# Redesigning a minibinder against a phosphotyrosine protein phosphatase I domain-containing protein

The target was a phosphotyrosine protein phosphatase I domain-containing protein.

Target sequence: MKKVIFVCGENACRSQMAEAIYNSLSKYSSAESGGTFPGPRVNPLAIQAMAEIGMDISSNKPKGLQLSRLDEYERIISFGCIVKAALPHPERVEEWLIEDPAGKDLPFFRVTRDEIRRRVELLINEMEDS

Starting binder sequence: NRRLMRKIRRIKRQIRDSKRNIRKLERELREAKKDPGSSPEEIEMLEQSIAFLKHAYRVAVAVLKELVKKHGLPDYYLQ

This is the structural model for those sequences.
Amino acid sequence: MKKVIFVCGENACRSQMAEAIYNSLSKYSSAESGGTFPGPRVNPLAIQAMAEIGMDISSNKPKGLQLSRLDEYERIISFGCIVKAALPHPERVEEWLIEDPAGKDLPFFRVTRDEIRRRVELLINEMEDS
Amino acid sequence: NRRLMRKIRRIKRQIRDSKRNIRKLERELREAKKDPGSSPEEIEMLEQSIAFLKHAYRVAVAVLKELVKKHGLPDYYLQ
């Protein structure tokens, strides 16, 4: 099964939302996520924004990035927290320039969620199109 | 070239953010080492995160220097 990983700093906002949207919509592939410096919890506004579209991430926990396992993923999506040359397999890294919503309000999180969904839908098509 | 300038600005932001986050995590590590309630797993995660961010910082600086040199840009682009 083809896999993608979403990477951000704390694994608390953008990468959590992307993972959940991917796995709710995909049929033949899956997603995971991780942080380069994982935080203590998923951001409550990310939980709320995702609940509004029927996706429950309230039990998710931020986790670190396991660099030795990155060769397991066909695609690596980074939200720009680090330069991609610092990752193994930088040729698989695509950078999504989506502003960090941490510290912003719920309407900002909704905009972030919707942009991530749009990009995830395109990515699923790329991953699953034969 | 506008694409080159955007890439340089992005790398400089990544360098700046890495420095800030390294300092933040180093403070958190010092506090975690003083707190008897802190778990060994929390301390190890902070140490691993700091080590990776330092590696990423060094790589980002090297990439920036190479881009500036390769395209014949003045050294002030490194600032």

All structures and outcomes described here are predictions from a structural model, plausible but never measured.

## F52->D

The first mutant put aspartate in place of F52, on the binder's second helix, whose ring lay against target residues T36, L67 and I82. F52->D was expected to lower affinity for the target, so the starting design stayed.

The aspartate reached only L67. Binder Q14 also lost its hydrogen bond to the target's I82 backbone, and binder K24 its salt bridge to target E10. A charge probably suited this largely greasy patch poorly.

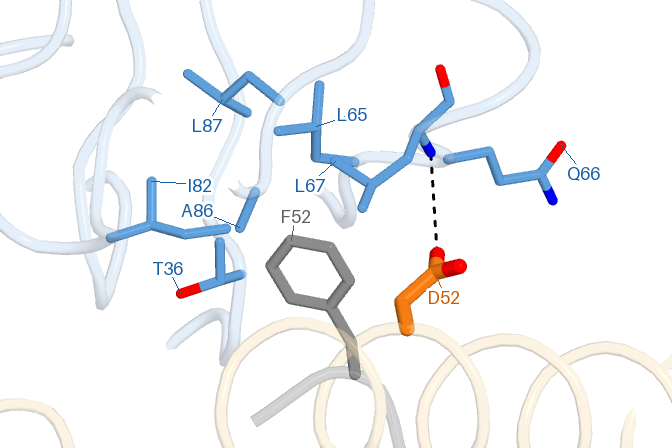
F52->D near target T36, L67 and I82, with the old side chain gray, the new one orange and target residues blue. Throughout, dashed lines are the polar contacts of just the one model drawn; the text goes by what most predictions agree on, which may be fewer bonds.

## R10->Y/K24->Y/F52->Y/A56->L

Let's talk about R10->Y/K24->Y/F52->Y/A56->L. On the binder's first helix, R10 and K24 formed salt bridges with target E95 and E10, respectively. On the second, F52 and A56 both touched target I82. The combination was predicted to hurt binding badly and was dropped.

The model could not place this mutant reliably, so no single change could be blamed.

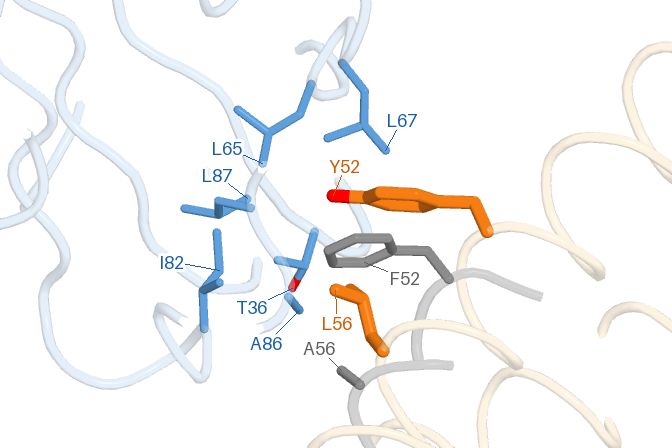
F52->Y/A56->L beside target T36, L67, I82 and A86.

## K24->L/A56->V

Binder K24 paired with target E10, and binder A56 rested on target I82. With K24->L/A56->V, the predicted interaction was about the same, and the starting design remained the best design so far.

Leucine made no lasting contact, while valine still met I82. Either the salt bridge was dispensable here, or the valine made up for its loss.

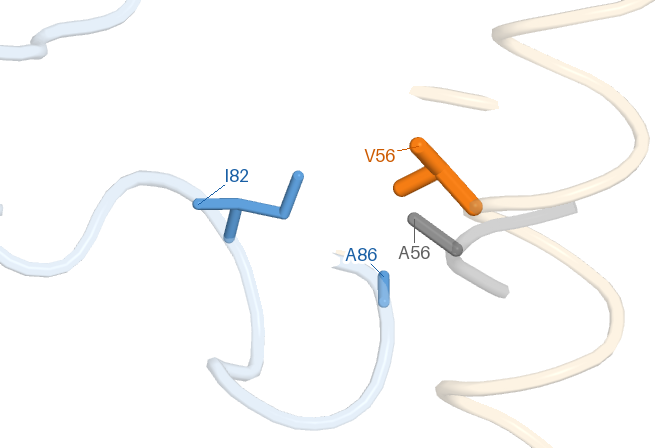
A56->V beside target I82 and A86.

## F52->L

This mutant swapped the binder's F52 ring, which touched target T36, L67 and I82, for leucine. F52->L was expected to raise affinity, and it became the best design so far.

Leucine kept T36 and L67, although both it and binder Q14 stopped pressing against I82. The contacts alone did not explain the gain, but a smaller hydrophobic side chain may have fitted more comfortably.

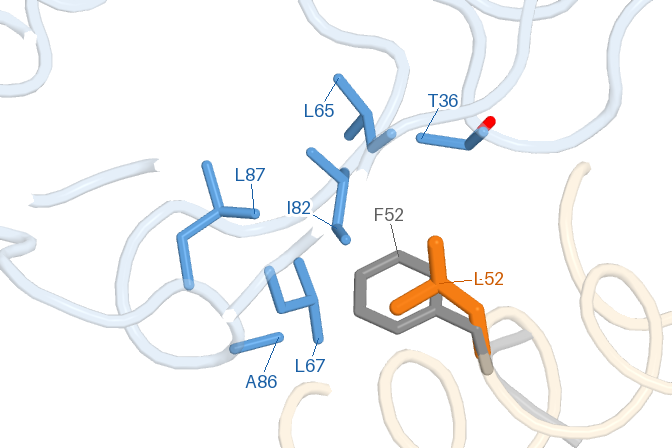
F52->L among target T36, L67 and I82.

## K24->R/M45->K/L52->F/V63->E

Next came K24->R/M45->K/L52->F/V63->E. Binder K24 bridged to target E10. On the second helix, M45 leaned on target P38, L52 met target T36 and L67, and V63 grazed target A85. The set was predicted to hurt binding and was not kept.

Arginine preserved the salt bridge and phenylalanine regained target I82, but the lysine and glutamate only brushed the target. Undoing the helpful leucine plausibly contributed, though the other changes could have too.

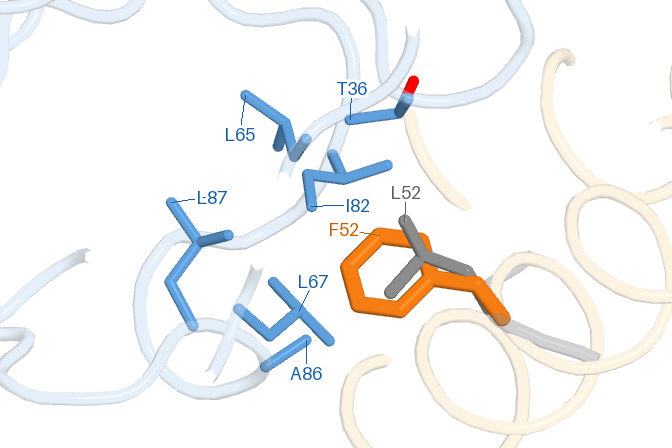
L52->F among target T36, L67 and I82.

## L25->E/L52->Q

L25, on the binder's first helix, sat against target F37, and binder L52 against target T36 and L67. Under L25->E/L52->Q, the modelled interaction was strongly disfavoured, and both leucines stayed.

No dependable bound arrangement emerged. Making both hydrophobic contacts polar probably removed too much greasy surface, but their effects could not be separated.

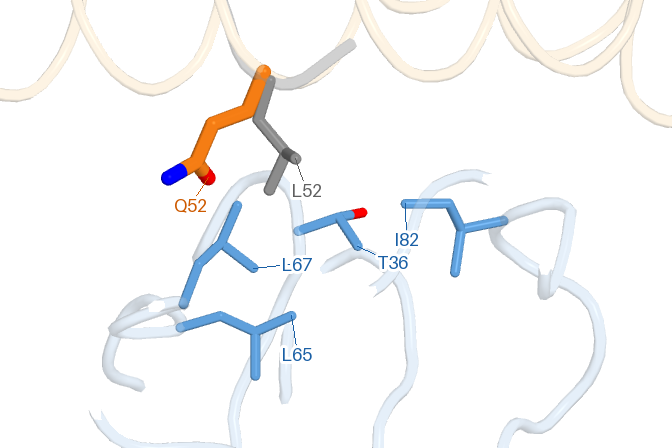
L52->Q laid onto the earlier design's pose, near target T36, L67 and I82.

## L53->S

L53, on the binder's second helix, also lay against target F37. L53->S was expected to lower affinity sharply and was discarded.

Serine only skimmed target T36, and binder S49 lost its hold on F37 as well. A short polar side chain was probably unable to cover the aromatic ring.

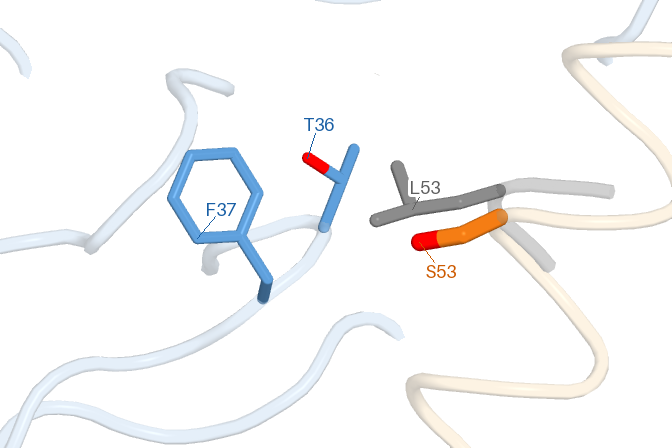
L53->S beside target T36 and F37.

## L53->A

Consider L53->A, which trimmed the same leucine, the partner of target F37, to a methyl group. It was predicted to hurt binding, so leucine remained.

Alanine had no stable contact. Binder R10, M45 and S49 also lost their links to target E95, P38 and F37, respectively. Being nonpolar was apparently insufficient without leucine's reach.

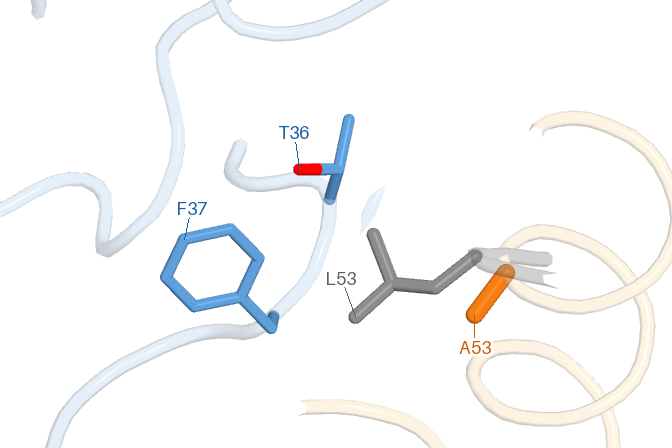
L53->A beside target T36 and F37.

## Q14->W

Q14, on the binder's first helix, hydrogen bonded to the backbone of target G80 and touched target V83. With Q14->W, the computed interaction was heavily disfavoured, and glutamine was retained.

Tryptophan bonded to the target's C81 backbone instead and lay against C81 and I82. Binder S49 came off target F37, and binder V59 off V83. The bulky ring may have made its own contacts at the expense of the wider fit.

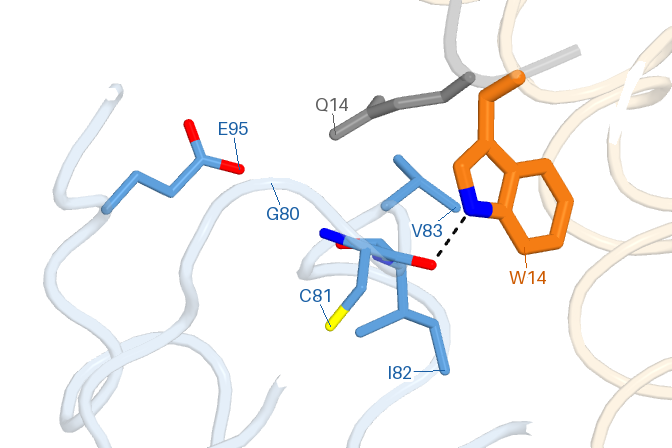
Q14->W near target G80, C81, I82 and V83.

## K24->R/L25->P

These neighbours on the binder's first helix held target E10 (through K24) and target F37 (through L25). K24->R/L25->P was expected to raise affinity, and both changes joined L52 in the best design so far.

Arginine kept the salt bridge and added hydrogen bonds to the target backbone at F37 and P38. Proline only grazed F37, while binder L52 gained target I82. Arginine's broad, charged tip can engage several partners at once, which may explain the gain. Proline often bends helices and could have helped position it, but neither change was tried alone.

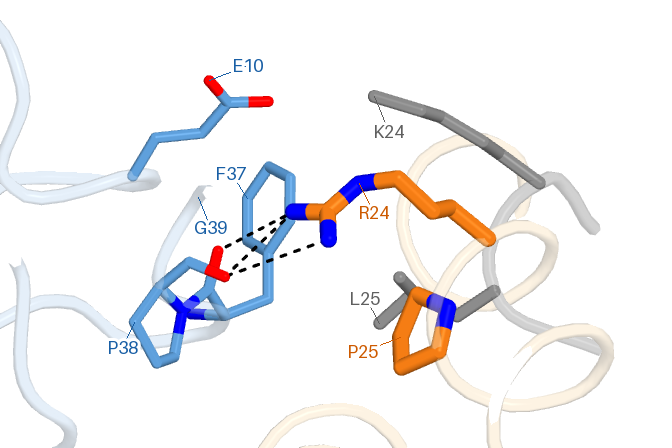
K24->R/L25->P near target E10, F37 and P38.

## Q14->D/N21->I/S49->K/H55->Y

Let's turn to Q14->D/N21->I/S49->K/H55->Y. Binder Q14 and H55 hydrogen bonded to the target backbone at G80 and A86, while binder N21 and S49 met target F37 from different helices. The set was predicted to hurt binding severely and was abandoned.

The model found no trustworthy placement. Disturbing so much of the interface together left the cause unclear.

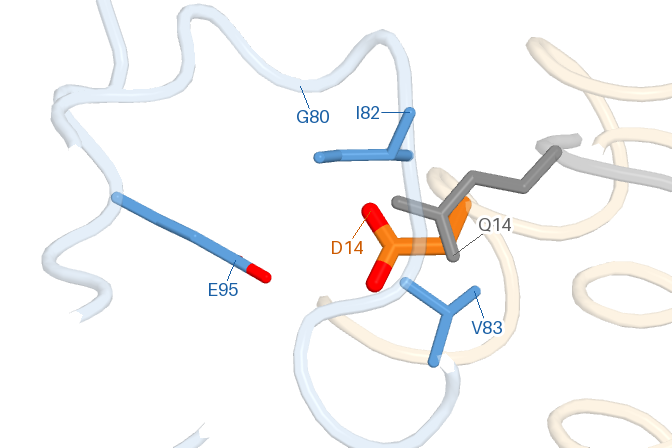
Q14->D near target G80, I82, V83 and E95.

## I11->V/R20->Y

Neither I11 nor R20, both on the binder's first helix, touched the target consistently. Under I11->V/R20->Y, the predicted interaction was essentially unaffected, and the pair was not adopted.

The replacements made no lasting contact either, which probably explains why so little happened.

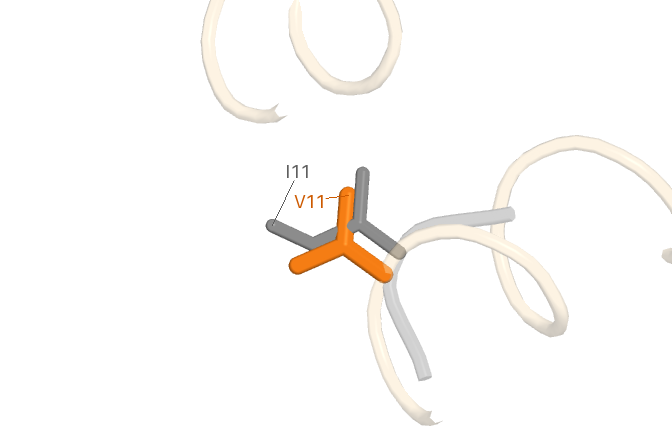
I11->V, with no target residue near enough to draw.

## R24->K/L52->F

Binder R24 held target E10 and the backbone of F37 and P38, while binder L52 touched target T36, L67 and I82. R24->K/L52->F was expected to lower affinity greatly and was rejected.

Phenylalanine kept leucine's partners, but lysine merely rested on F37, without the salt bridge or hydrogen bonds. F37 also traded binder N21 and L53 for binder P25 and L46. This suggested that arginine mattered with proline next door, although the change at 52 may have shared the blame.

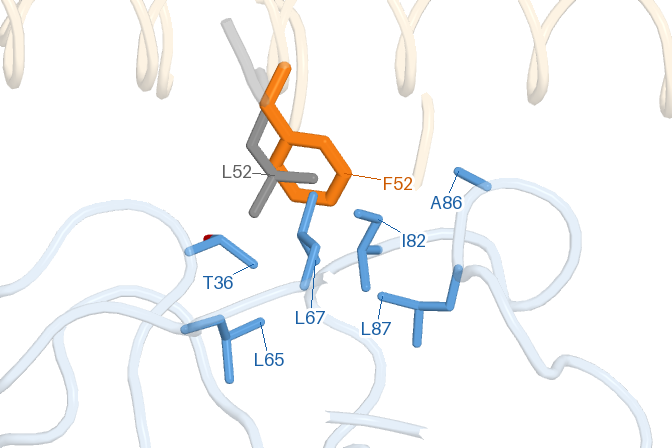
L52->F beside target T36, L67 and I82.

## Q14->N/Q48->W

Now take Q14->N/Q48->W. Binder Q14 engaged target G80 and V83, whereas Q48, on the second helix, only brushed target L65. The pair was predicted to hurt binding and was left behind.

Asparagine lost the hydrogen bond and scarcely reached the target loop, and tryptophan found no steady partner. An amide one carbon shorter may simply have fallen short, though its effect was not isolated.

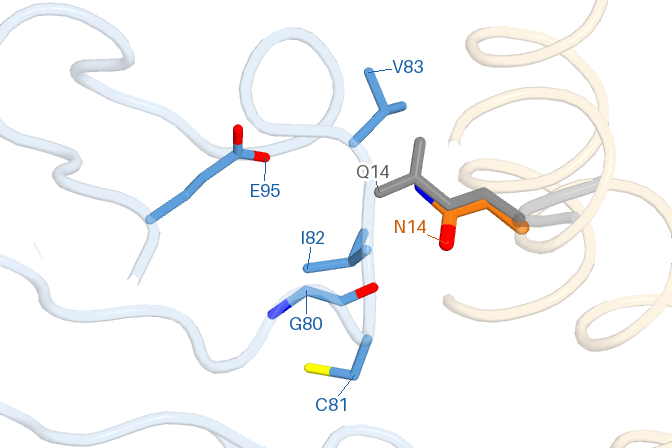
Q14->N near target G80, I82 and V83.

## M45->F

M45, on the binder's second helix, leaned on target P38. With M45->F, the modelled interaction was strongly disfavoured, so methionine stayed.

The ring still touched P38, but contacts around target F37 shifted. Binder R24 and P25 settled against it, while R24 lost its hydrogen bond to the F37 backbone and binder N21 lost contact. A rigid, bulky ring may have nudged the binder out of register with this loop.

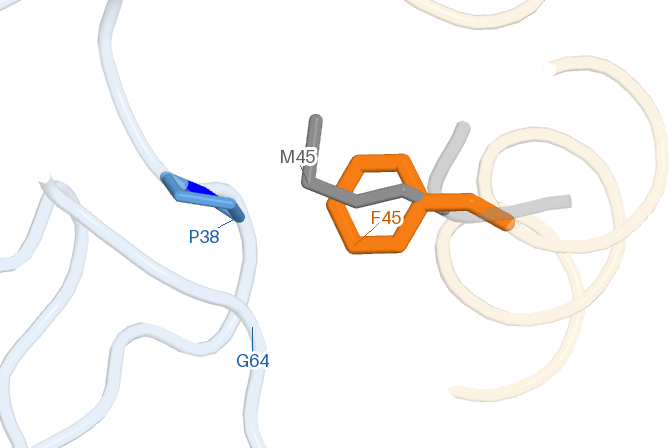
M45->F beside target P38 and G64.

## R24->P/V59->R

Binder R24 tied together target E10, F37 and P38, and V59, on the second helix, nestled against target V83, A85 and A86. R24->P/V59->R was expected to lower affinity steeply and was not carried forward.

Proline only skimmed F37. The new arginine bonded to the A85 backbone but gave up V83. Binder Q14 lost its bond to target G80, and binder N21 and L53 left F37. Losing R24's polar network was a likely cause, and consecutive prolines may have distorted the helix.

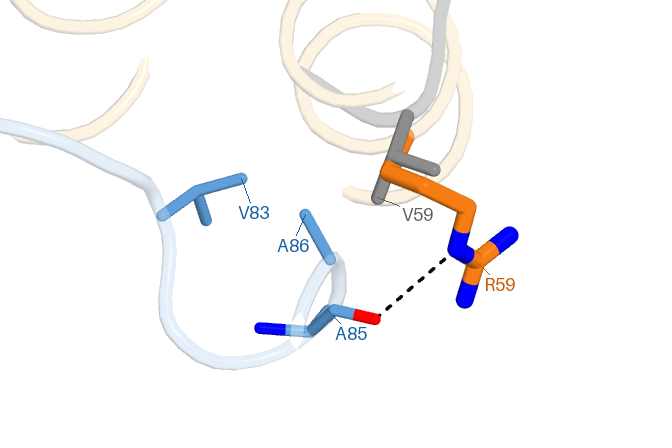
V59->R beside target V83, A85 and A86.

## L53->E

Let's talk about L53->E, which put a charge where the binder's leucine covered target F37. It was predicted to hurt binding, and leucine was kept.

Glutamate still reached F37 and added a hydrogen bond to target T36. That bond probably did not repay the cost of partly shielding a charge from water.

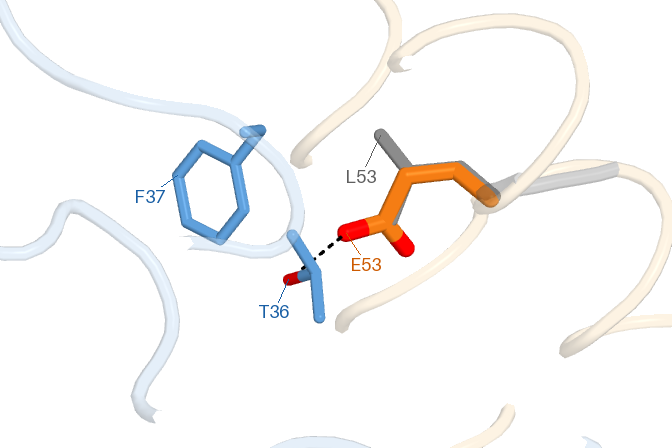
L53->E beside target T36 and F37.

## K7->Y/I11->V/E26->Q/M45->Q

K7, I11 and E26, on the binder's first helix, had no persistent target contact, while binder M45 touched target P38. Under K7->Y/I11->V/E26->Q/M45->Q, the predicted interaction was favoured, and all four changes were kept.

Glutamine 45 still met P38, and the other three remained unengaged. Binder Q14 gained a hydrogen bond to target E95, binder S49 gained one to the target's T36 backbone, and binder P25 settled onto target F37. The binder may have seated itself better, but no single change could take the credit.

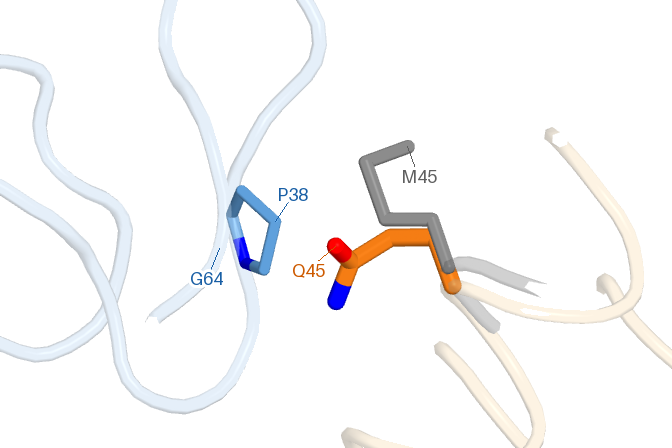
M45->Q beside target P38 and G64.

## The final design: K7->Y/I11->V/K24->R/L25->P/E26->Q/M45->Q/F52->L

That last mutant was the best overall. It was predicted to bind far better than the starting design, with a confidently modelled interface.

Final binder sequence: NRRLMRYIRRVKRQIRDSKRNIRRPQRELREAKKDPGSSPEEIEQLEQSIALLKHAYRVAVAVLKELVKKHGLPDYYLQ

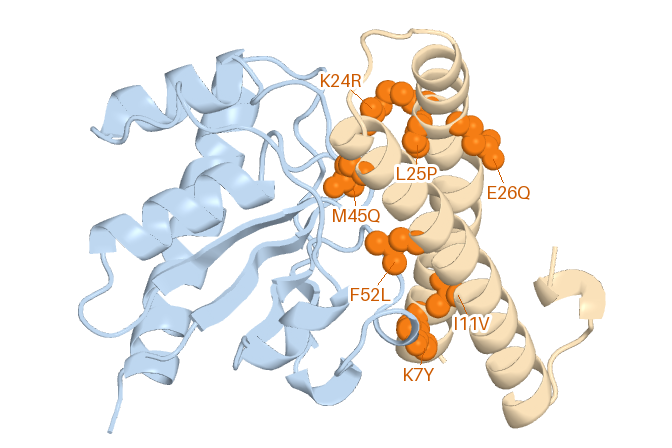
The final complex, with the target pale blue, the binder pale orange and side chains that differ from the start shown as orange spheres.

## What this target wants from a binder

The predictions favoured moderately sized hydrophobic side chains along the binder's second helix. Leucine at 52 suited target T36, L67 and I82 better than phenylalanine did, and leucine at 53, against target F37, beat every replacement tried. Binder A56, V59 and A60 covered the target's stretch from I82 to A86, while binder N21, P25 and S49 helped surround F37.

Around that core, they favoured polar side chains long enough to reach the target's backbone and acidic residues: glutamine at 14 for G80 and E95, and arginine at 24, alongside proline at 25, for E10, F37 and P38. Binder R10 paired with target E95, and binder H55 bonded to the target's A86 backbone, though neither was changed alone. At binder position 45, flexible methionine or glutamine fitted against target P38.

The predictions argued against acidic residues at binder positions 52 and 53, small ones at 53, and bulky rings at 14 and 45. They also warned against trusting a new hydrogen bond on its own, since several mutants gained one and were still expected to bind more weakly.